A binder for this site had to cover a surface where tyrosine rings and a leucine lay beside positively charged side chains and open stretches of loop backbone. The rings and the leucine offered nonpolar contact, but their polar neighbours would be costly to bury without a partner to replace the water around them.

The target was zinc finger CCCH domain-containing protein 13 from Arabidopsis thaliana, or possibly one domain of it: MSEEKFPERPGEPECSYYLRTGNCYLKQNCKYHHPKNITPSEPQCTLNDKGLPLRPGQAICPHYSRFGICRSGPTCKFDHFT

The starting design was a helical minibinder of 83 residues: SMYMEALRILRELARNMPSPHMAIEIRGVRAQFRWMRDKITYKEMAYVIRELLRKIRREVPNLPRRVRRIIRRLRRLVRRLEN

Folding the sequences together gives this model.
Amino acid sequence: MSEEKFPERPGEPECSYYLRTGNCYLKQNCKYHHPKNITPSEPQCTLNDKGLPLRPGQAICPHYSRFGICRSGPTCKFDHFT
Amino acid sequence: SMYMEALRILRELARNMPSPHMAIEIRGVRAQFRWMRDKITYKEMAYVIRELLRKIRREVPNLPRRVRRIIRRLRRLVRRLEN
Repeated sequence: MSEEKFPERPGEPECSYYLRTGNCYLKQNCKYHHPKNITPSEPQCTLNDKGLPLRPGQAICPHYSRFGICRSGPTCKFDHFT
Repeated sequence: SMYMEALRILRELARNMPSPHMAIEIRGVRAQFRWMRDKITYKEMAYVIRELLRKIRREVPNLPRRVRRIIRRLRRLVRRLEN
């Protein structure tokens, strides 16, 4: 089901966001290398400055959105981008 | 800086976006800008934001007035980023 292709640029520095997440919003315009078949170092569960998960594709945690805190902590299923 | 301004406007846009799918996409874009910091240029930021706004226009009709005001601020920033 992966329809996204990211530019491969051997010899260029690797795209750090892509290596971390498996994604890159610059798409074909990114100047960095995107190797095939990576194992993202922090797939889907990158943590924000407060130690809460960043989950692109999920709704923002309702309690976090309102109060800046989350009762579920690092296992919360919601996004916590700040 | 225009970089910090972009992060603030994108956060505000995501918080007010009525479409859950789009709010998630906006937060993803902001996350990438934050992770890349000085490794992303203003022109690249402008490109990503412009594509995001095109997607919002296609997929979320009849946006609330507050959201439309945030989008206008973001479009003005994009023009500055493109300089």

All structures and binding effects here were predicted rather than measured, and may be mistaken.

At the outset, the binder's second helix lay across target Tyr17, Arg20 and Tyr25, the following loop reached target Tyr32, and the third helix covered target Leu26. In each round, a script changed the parent sequence, meaning the best binder so far.

## Round 1: positions 28, 39 and 48

With p.Gly28Ser + p.Lys39Ser + p.Val48Phe, predicted binding was reduced. Binder Val48, on the third helix, had rested against target Tyr25 and Leu26, while the backbone of binder Lys39 hydrogen-bonded to target Tyr32. Phenylalanine may have been too bulky, but the variant could not be placed reliably, leaving the cause open.

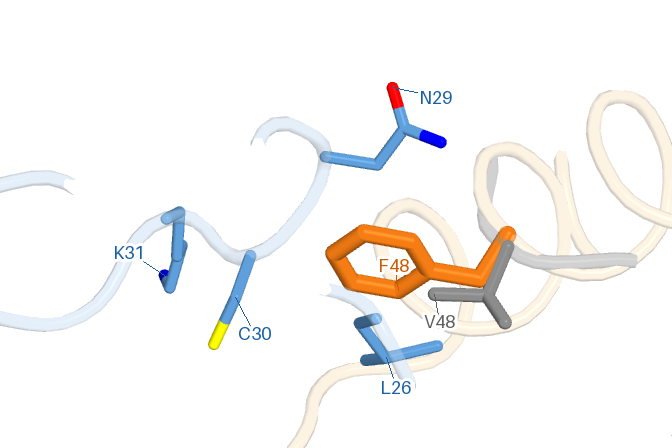
The p.Val48Phe change, with the old binder overlaid on the new pose, the old side chain gray, the new one orange, and target Leu26, Asn29, Cys30 and Lys31 blue. Dashes in these pictures mark polar contacts in a single prediction; the discussion ignores those that don't recur across predictions.

## Round 2: positions 32, 44 and 47

The combination p.Gln32Trp + p.Glu44Asp + p.Tyr47Thr was expected to hurt. Binder Gln32 had hydrogen-bonded to the backbone of target Tyr25, and binder Glu44 and Tyr47 had covered target Leu26. Enlarging the first and shortening the others plausibly disturbed both helices' contacts, although no dependable pose emerged to confirm it.

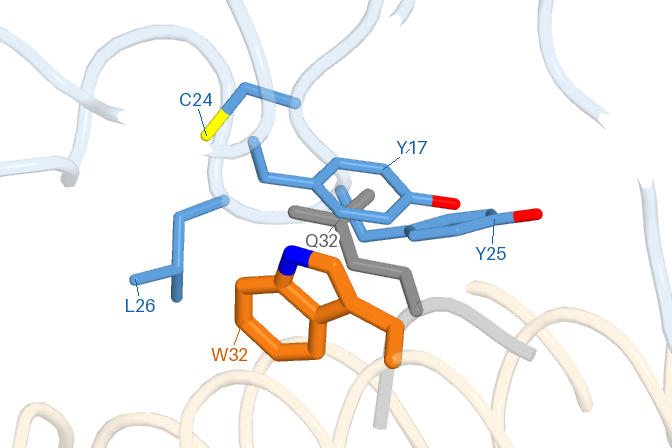
The p.Gln32Trp change beside target Tyr17, Cys24, Tyr25 and Leu26.

## Round 3: positions 39 and 40

After p.Lys39Glu + p.Ile40Leu in the binder's loop, the modelled interface improved, and both changes entered the parent sequence. Glu39 kept the backbone hydrogen bond to target Tyr32, leaned against that residue and added a hydrogen bond to target Ser16. Leu40 settled onto target Leu26, which isoleucine had only grazed, perhaps because leucine branches farther from the backbone. The pose also shifted, bringing binder Met36 against target Cys15. Neither change could be credited alone.

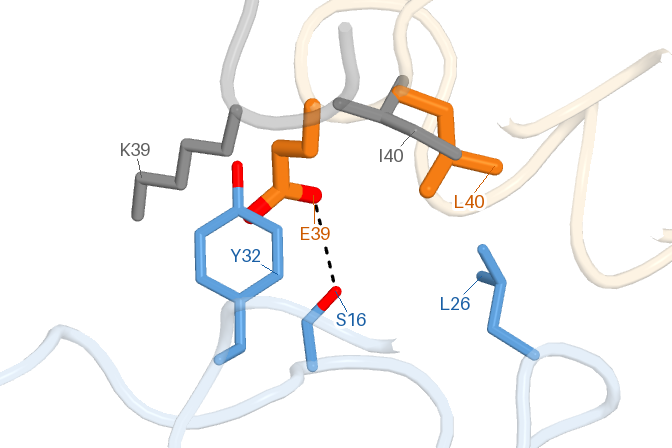
The p.Lys39Glu + p.Ile40Leu changes with target Ser16, Leu26 and Tyr32.

## Round 4: positions 32, 44 and 48

Introducing p.Gln32Leu + p.Glu44Tyr + p.Val48Trp greatly reduced predicted binding. Leucine's side chain could not replace glutamine's hydrogen bond, and tyrosine lacked the charge for the salt bridge between binder Glu44 and target Lys31. Tryptophan also demanded far more room than valine. These explanations remained inferences, since the binder's placement was uncertain.

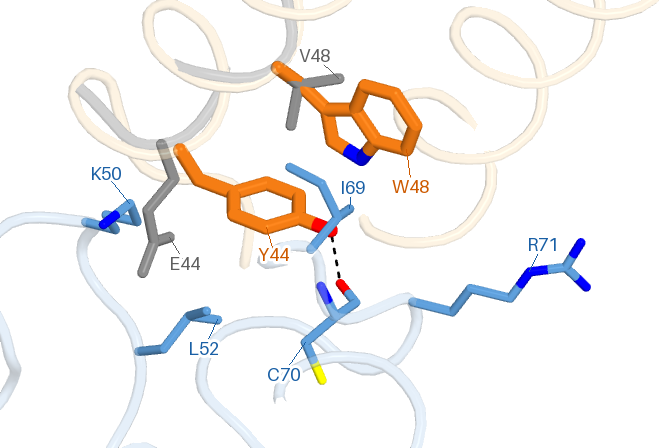
An overlay of the old binder on the new pose, showing p.Glu44Tyr + p.Val48Trp with target Lys50, Leu52, Ile69, Cys70 and Arg71.

## Round 5: position 35

On its own, p.Trp35Glu left predicted binding about unchanged, and it was not kept. On the second helix, tryptophan had lain against target Ser16, Tyr17 and Arg20, hydrogen-bonding to the serine. Glutamate gave up the serine but still touched the other two and formed a salt bridge with the arginine. Charge pairing apparently made up for the missing ring.

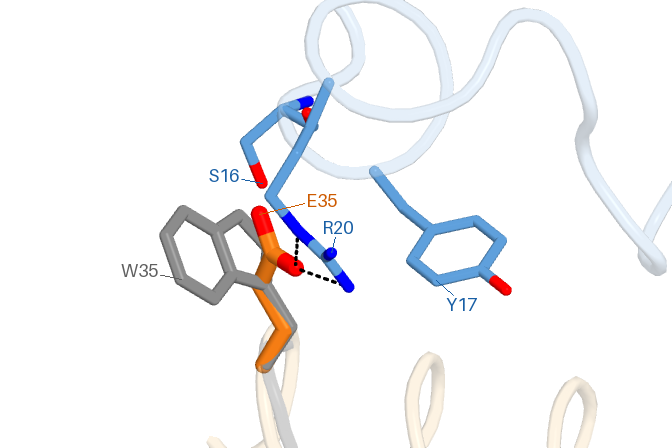
Old and new binders overlaid at p.Trp35Glu, with target Ser16, Tyr17 and Arg20.

## Round 6: positions 21, 39 and 40

With p.His21Tyr + p.Glu39His + p.Leu40Ile, the modelled interface deteriorated. In a shifted pose, binder Tyr21 reached target Pro56, Asp79 and Phe81. The binder's loop, however, loosened: His39 lost the hydrogen bonds to target Ser16 and Tyr32, and Ile40 scarcely met target Leu26. The loop's losses seemed to outweigh the new contacts.

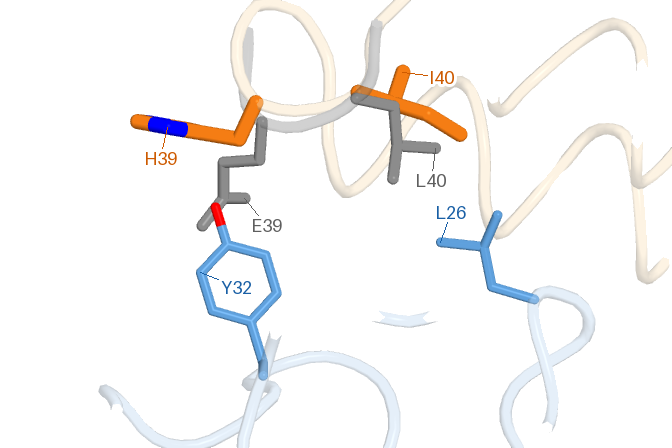
An overlay for p.Glu39His + p.Leu40Ile, with target Leu26 and Tyr32.

## Round 7: positions 35, 38 and 39

Together, p.Trp35Glu + p.Asp38Gly + p.Glu39Arg improved predicted binding and were carried forward. The pose shifted, and binder Glu35 paired with target Arg20. Binder Arg39 preserved the contacts with target Ser16 and Tyr32, hydrogen-bonded to the backbone of target Glu14, and used its own backbone to bond with target Lys31. Binder position 38 had no steady contact before or after, though glycine may have helped the loop turn. Since p.Trp35Glu alone had been neutral, the gain probably needed at least one of the loop changes.

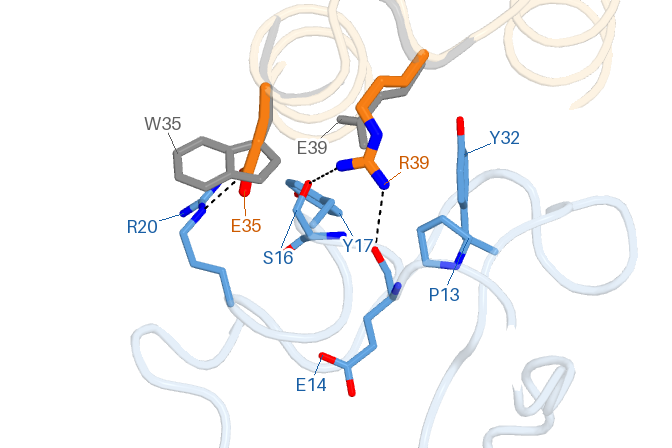
An overlay for p.Trp35Glu + p.Glu39Arg, with target Glu14, Ser16, Tyr17, Arg20 and Tyr32.

## Round 8: positions 21 and 28

The pair p.His21Leu + p.Gly28Leu, both on the second helix, was expected to hurt badly. Binder Leu28 touched target Tyr25, Gln44 and Thr46 but lost glycine's backbone hydrogen bond to target Tyr17, while binder Leu21 found no lasting partner. Binder Gln32 and Glu35 also lost some packing, suggesting that the helix had been nudged out of place.

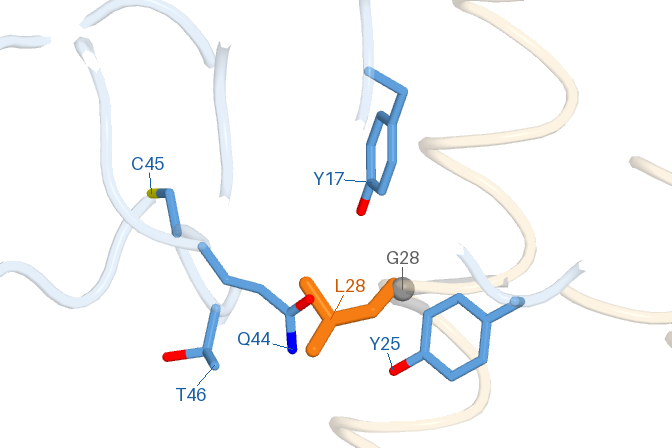
Old and new binders overlaid at p.Gly28Leu, with target Tyr17, Tyr25, Gln44 and Thr46.

## Round 9: positions 31 and 32

Following p.Ala31Asp + p.Gln32Tyr, predicted binding was reduced. Binder Asp31 made a salt bridge with target Arg20, but binder Glu35 stopped packing against that arginine, so the two acids may have competed. Binder Tyr32 lay against target Tyr17 and Tyr25 without reproducing the hydrogen bond that glutamine's flexible amide had made to the target backbone.

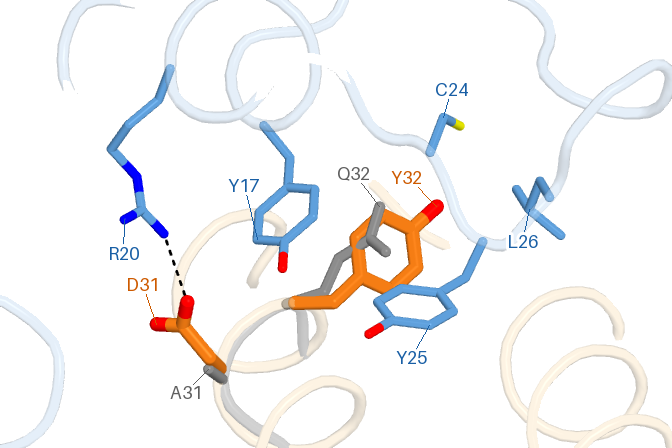
An overlay for p.Ala31Asp + p.Gln32Tyr, with target Tyr17, Arg20, Cys24 and Tyr25.

## Round 10: positions 40 and 60

The changes p.Leu40Ile + p.Val60Ala made little difference to predicted binding, so the parent sequence stayed. Isoleucine again only brushed target Leu26, but binder Met36 moved against that leucine, possibly compensating. Binder position 60, in another loop, had no stable target contact in either form.

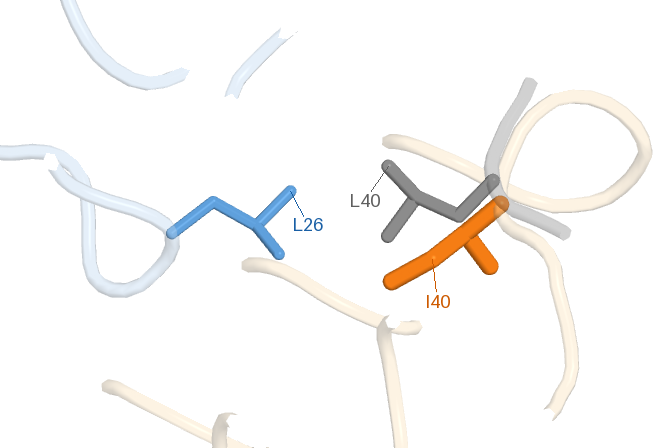
The p.Leu40Ile change beside target Leu26.

## Round 11: position 21

With p.His21Tyr alone, predicted binding was essentially unchanged, and the change was dropped. Histidine had skimmed target Leu47, whereas tyrosine lay against target Leu54, Pro56 and Phe81. That nonpolar patch suited an aromatic ring, but binder Glu35, Arg39 and Leu40 each gave up some contact, which may have cancelled the benefit.

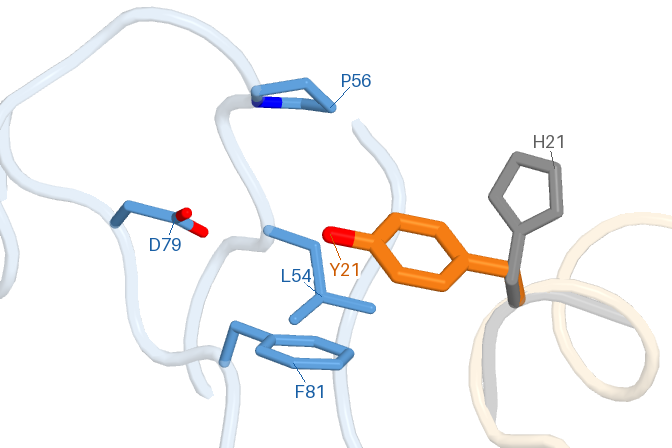
Old and new binders overlaid at p.His21Tyr, with target Leu54, Pro56, Asp79 and Phe81.

## Round 12: positions 28 and 35

After p.Gly28Asn + p.Glu35Trp, the modelled interface probably deteriorated, and neither change was kept. Binder Asn28 retained the backbone hydrogen bond to target Tyr17 and reached target Tyr25 and Gln44. Binder Trp35 regained its hydrogen bonds to target Ser16 at the cost of the salt bridge to target Arg20. This round alone could not separate their effects.

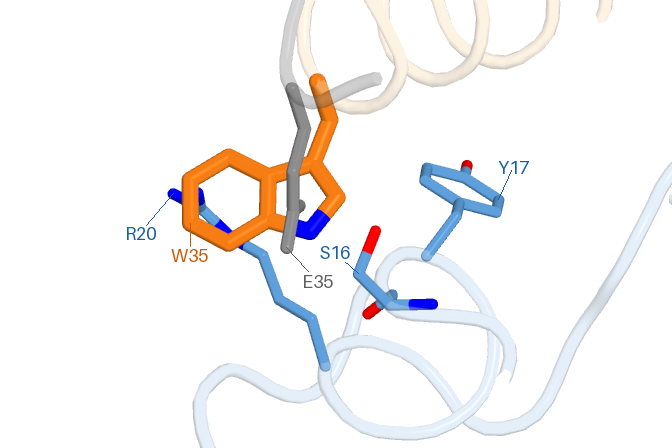
The p.Glu35Trp change with target Ser16, Tyr17 and Arg20.

## Round 13: position 28

By itself, p.Gly28Asn was expected to help slightly, and it joined the parent sequence. Asparagine added packing against target Tyr25 and Gln44 while keeping the backbone bond to target Tyr17, although binder Leu40 slipped from target Leu26. A modest polar side chain seemed to suit this partly polar spot. The comparison also pointed to Trp35 as the likely liability in round 12.

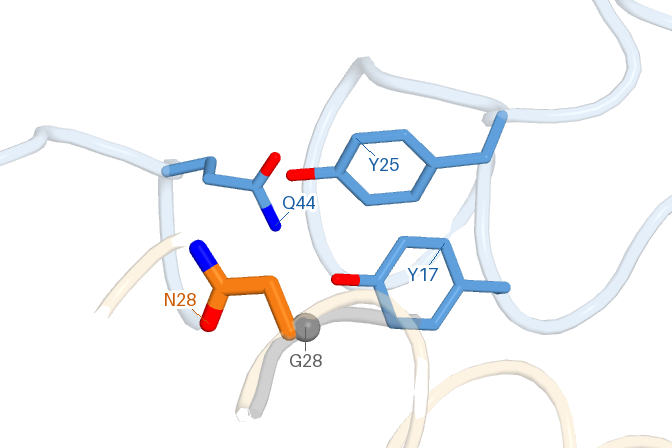
The p.Gly28Asn change among target Tyr17, Tyr25 and Gln44.

## Round 14: positions 25 and 32

With p.Glu25Ile + p.Gln32Trp, the modelled interface deteriorated sharply. Binder Ile25 lost glutamate's contact with target Tyr25. Binder Trp32 touched target Tyr17, Tyr25 and Leu26 but made no hydrogen bond to the backbone, and nearby binder Asn28 lost its bond to target Tyr17. The large ring may have crowded out these polar interactions.

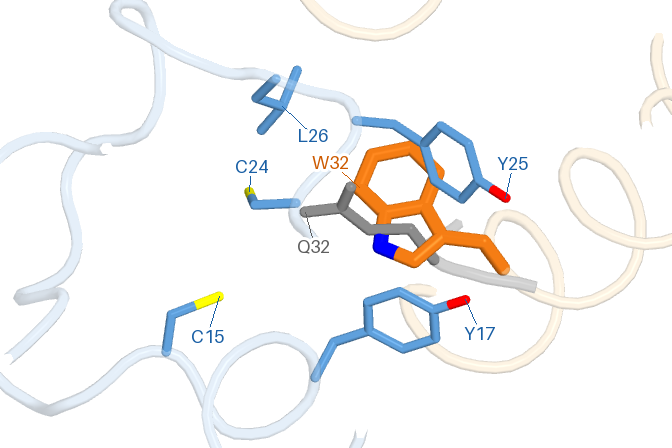
The p.Gln32Trp change with target Cys15, Tyr17, Cys24, Tyr25 and Leu26.

## Round 15: positions 20, 39 and 42

The set p.Pro20Glu + p.Arg39Gln + p.Tyr42Ala left predicted binding about level and was not adopted. Binder Gln39 lost the hydrogen bond to target Ser16 but kept its backbone bonds to target Lys31 and Tyr32. Binder Glu20 picked up target Pro74, while binder position 42 remained without a steady partner. In this combination, arginine appeared replaceable.

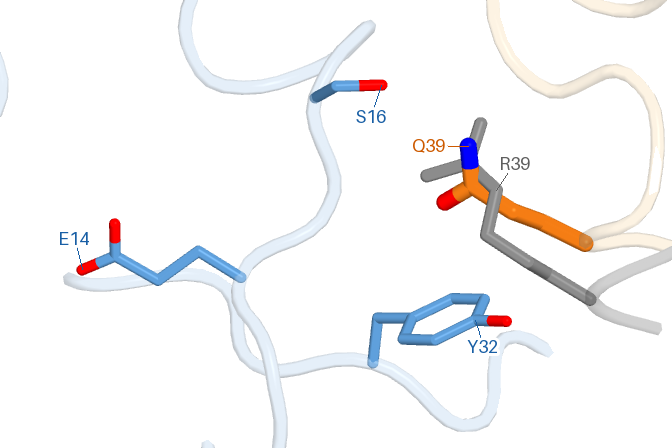
The p.Arg39Gln change near target Glu14, Ser16 and Tyr32.

## Round 16: position 39

The single change p.Arg39His reduced predicted binding. Like glutamine, histidine lost the bond to target Ser16 and kept those to target Lys31 and Tyr32, so the local contacts did not explain the difference. Its short, rigid ring may have seated the binder differently, since binder Ile24 and Glu35 lost packing on target Leu47 and Ser16, respectively.

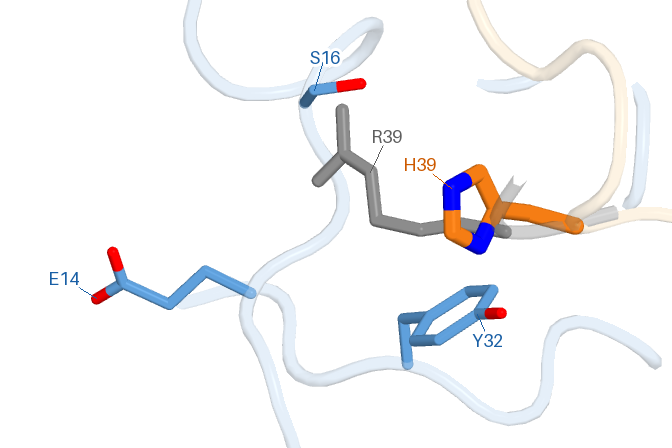
The p.Arg39His change near target Glu14, Ser16 and Tyr32.

## Round 17: position 31

The change p.Ala31Met was expected neither to help nor to hurt, and the parent sequence stood. The longer side chain rested on target Tyr17, which alanine had hardly reached, but binder Asn28 lost its backbone bond to the same tyrosine. It looked like an even exchange.

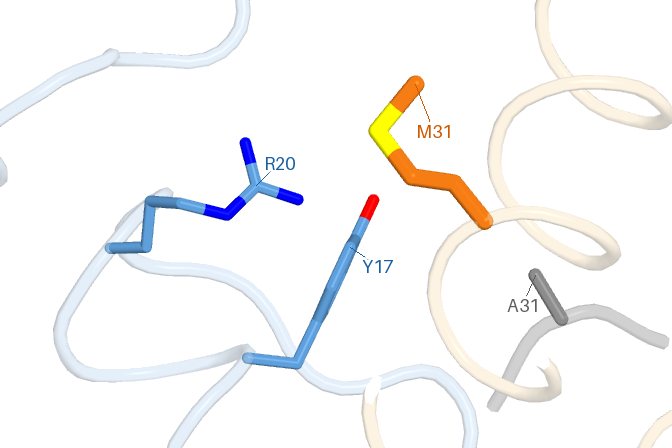
The p.Ala31Met change beside target Tyr17 and Arg20.

## Round 18: positions 28, 35 and 39

Under p.Asn28Gly + p.Glu35Trp + p.Arg39His, predicted binding was greatly reduced. Binder Gly28 made only glancing contacts, binder Trp35 could not form the salt bridge to target Arg20, and binder His39 lost the bonds to target Ser16 and Lys31. Each residue had looked less favorable in earlier comparisons, and their costs plausibly accumulated.

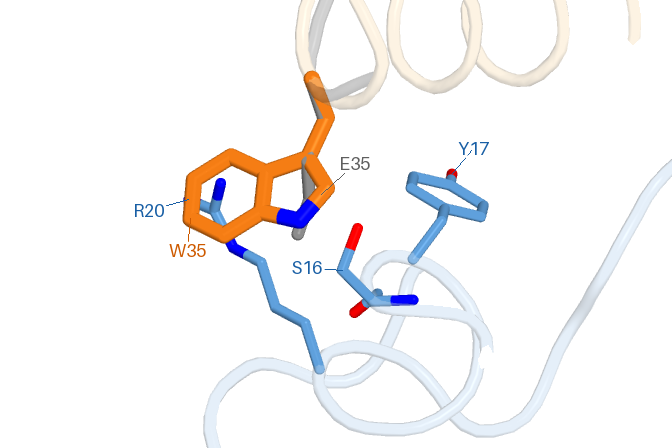
Old and new binders overlaid at p.Glu35Trp, with target Ser16, Tyr17 and Arg20.

## Round 19: positions 21, 28 and 35

The combination p.His21Tyr + p.Asn28Gly + p.Glu35Trp was expected to hurt severely. This time binder Tyr21 found no stable contact, and binder Gly28 lacked asparagine's packing and its bond to target Tyr17. Binder Trp35 spread over target Ser16, Tyr17, Arg20 and Pro74, but that coverage apparently could not offset the missing salt bridge and the other losses.

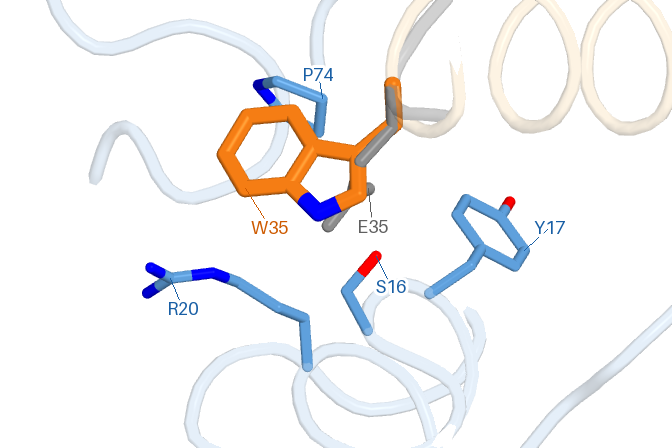
An overlay for p.Glu35Trp, with target Ser16, Tyr17, Arg20 and Pro74.

## The resulting design

The best design was the parent sequence established in round 13: SMYMEALRILRELARNMPSPHMAIEIRNVRAQFREMRGRLTYKEMAYVIRELLRKIRREVPNLPRRVRRIIRRLRRLVRRLEN

It differed from the start by p.Gly28Asn + p.Trp35Glu + p.Asp38Gly + p.Lys39Arg + p.Ile40Leu. Its predicted binding was greatly improved over the starting design, with moderate confidence in the modelled interface.

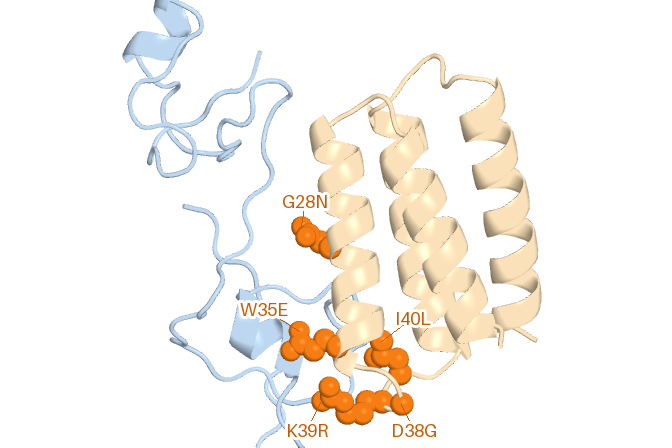
The final complex, with the target pale blue, the binder pale orange and the side chains that differ from the start as orange spheres.

## What the predictions favored

The predictions favored nonpolar packing around target Tyr25 and Leu26, supplied by binder Glu25, Val29, Glu44, Tyr47 and Val48. Binder Met36 sat among target Cys15, Tyr17 and Tyr32, and binder Ile24 met target Leu47.

Within that frame, they favored polar side chains of fitting length: a compact asparagine at binder position 28 and a glutamine at 32 that reached the target backbone. Binder glutamates at 35 and 44 matched target Arg20 and Lys31, although Glu35 appeared preferable to tryptophan only once the loop carried Gly38 and Arg39. That loop did best with a long, flexible polar residue at 39, arginine or perhaps glutamine, and its backbone bonded to target Lys31 and Tyr32.

The predictions argued against histidine at binder position 39. They also disfavored leucine at 28, aromatic or nonpolar replacements at 32, and large rings at 48, though these were tested only alongside other changes. Extra contacts from binder positions 21 and 31 brought no predicted gain when they came at the expense of hydrogen bonds and packing at the centre of the site.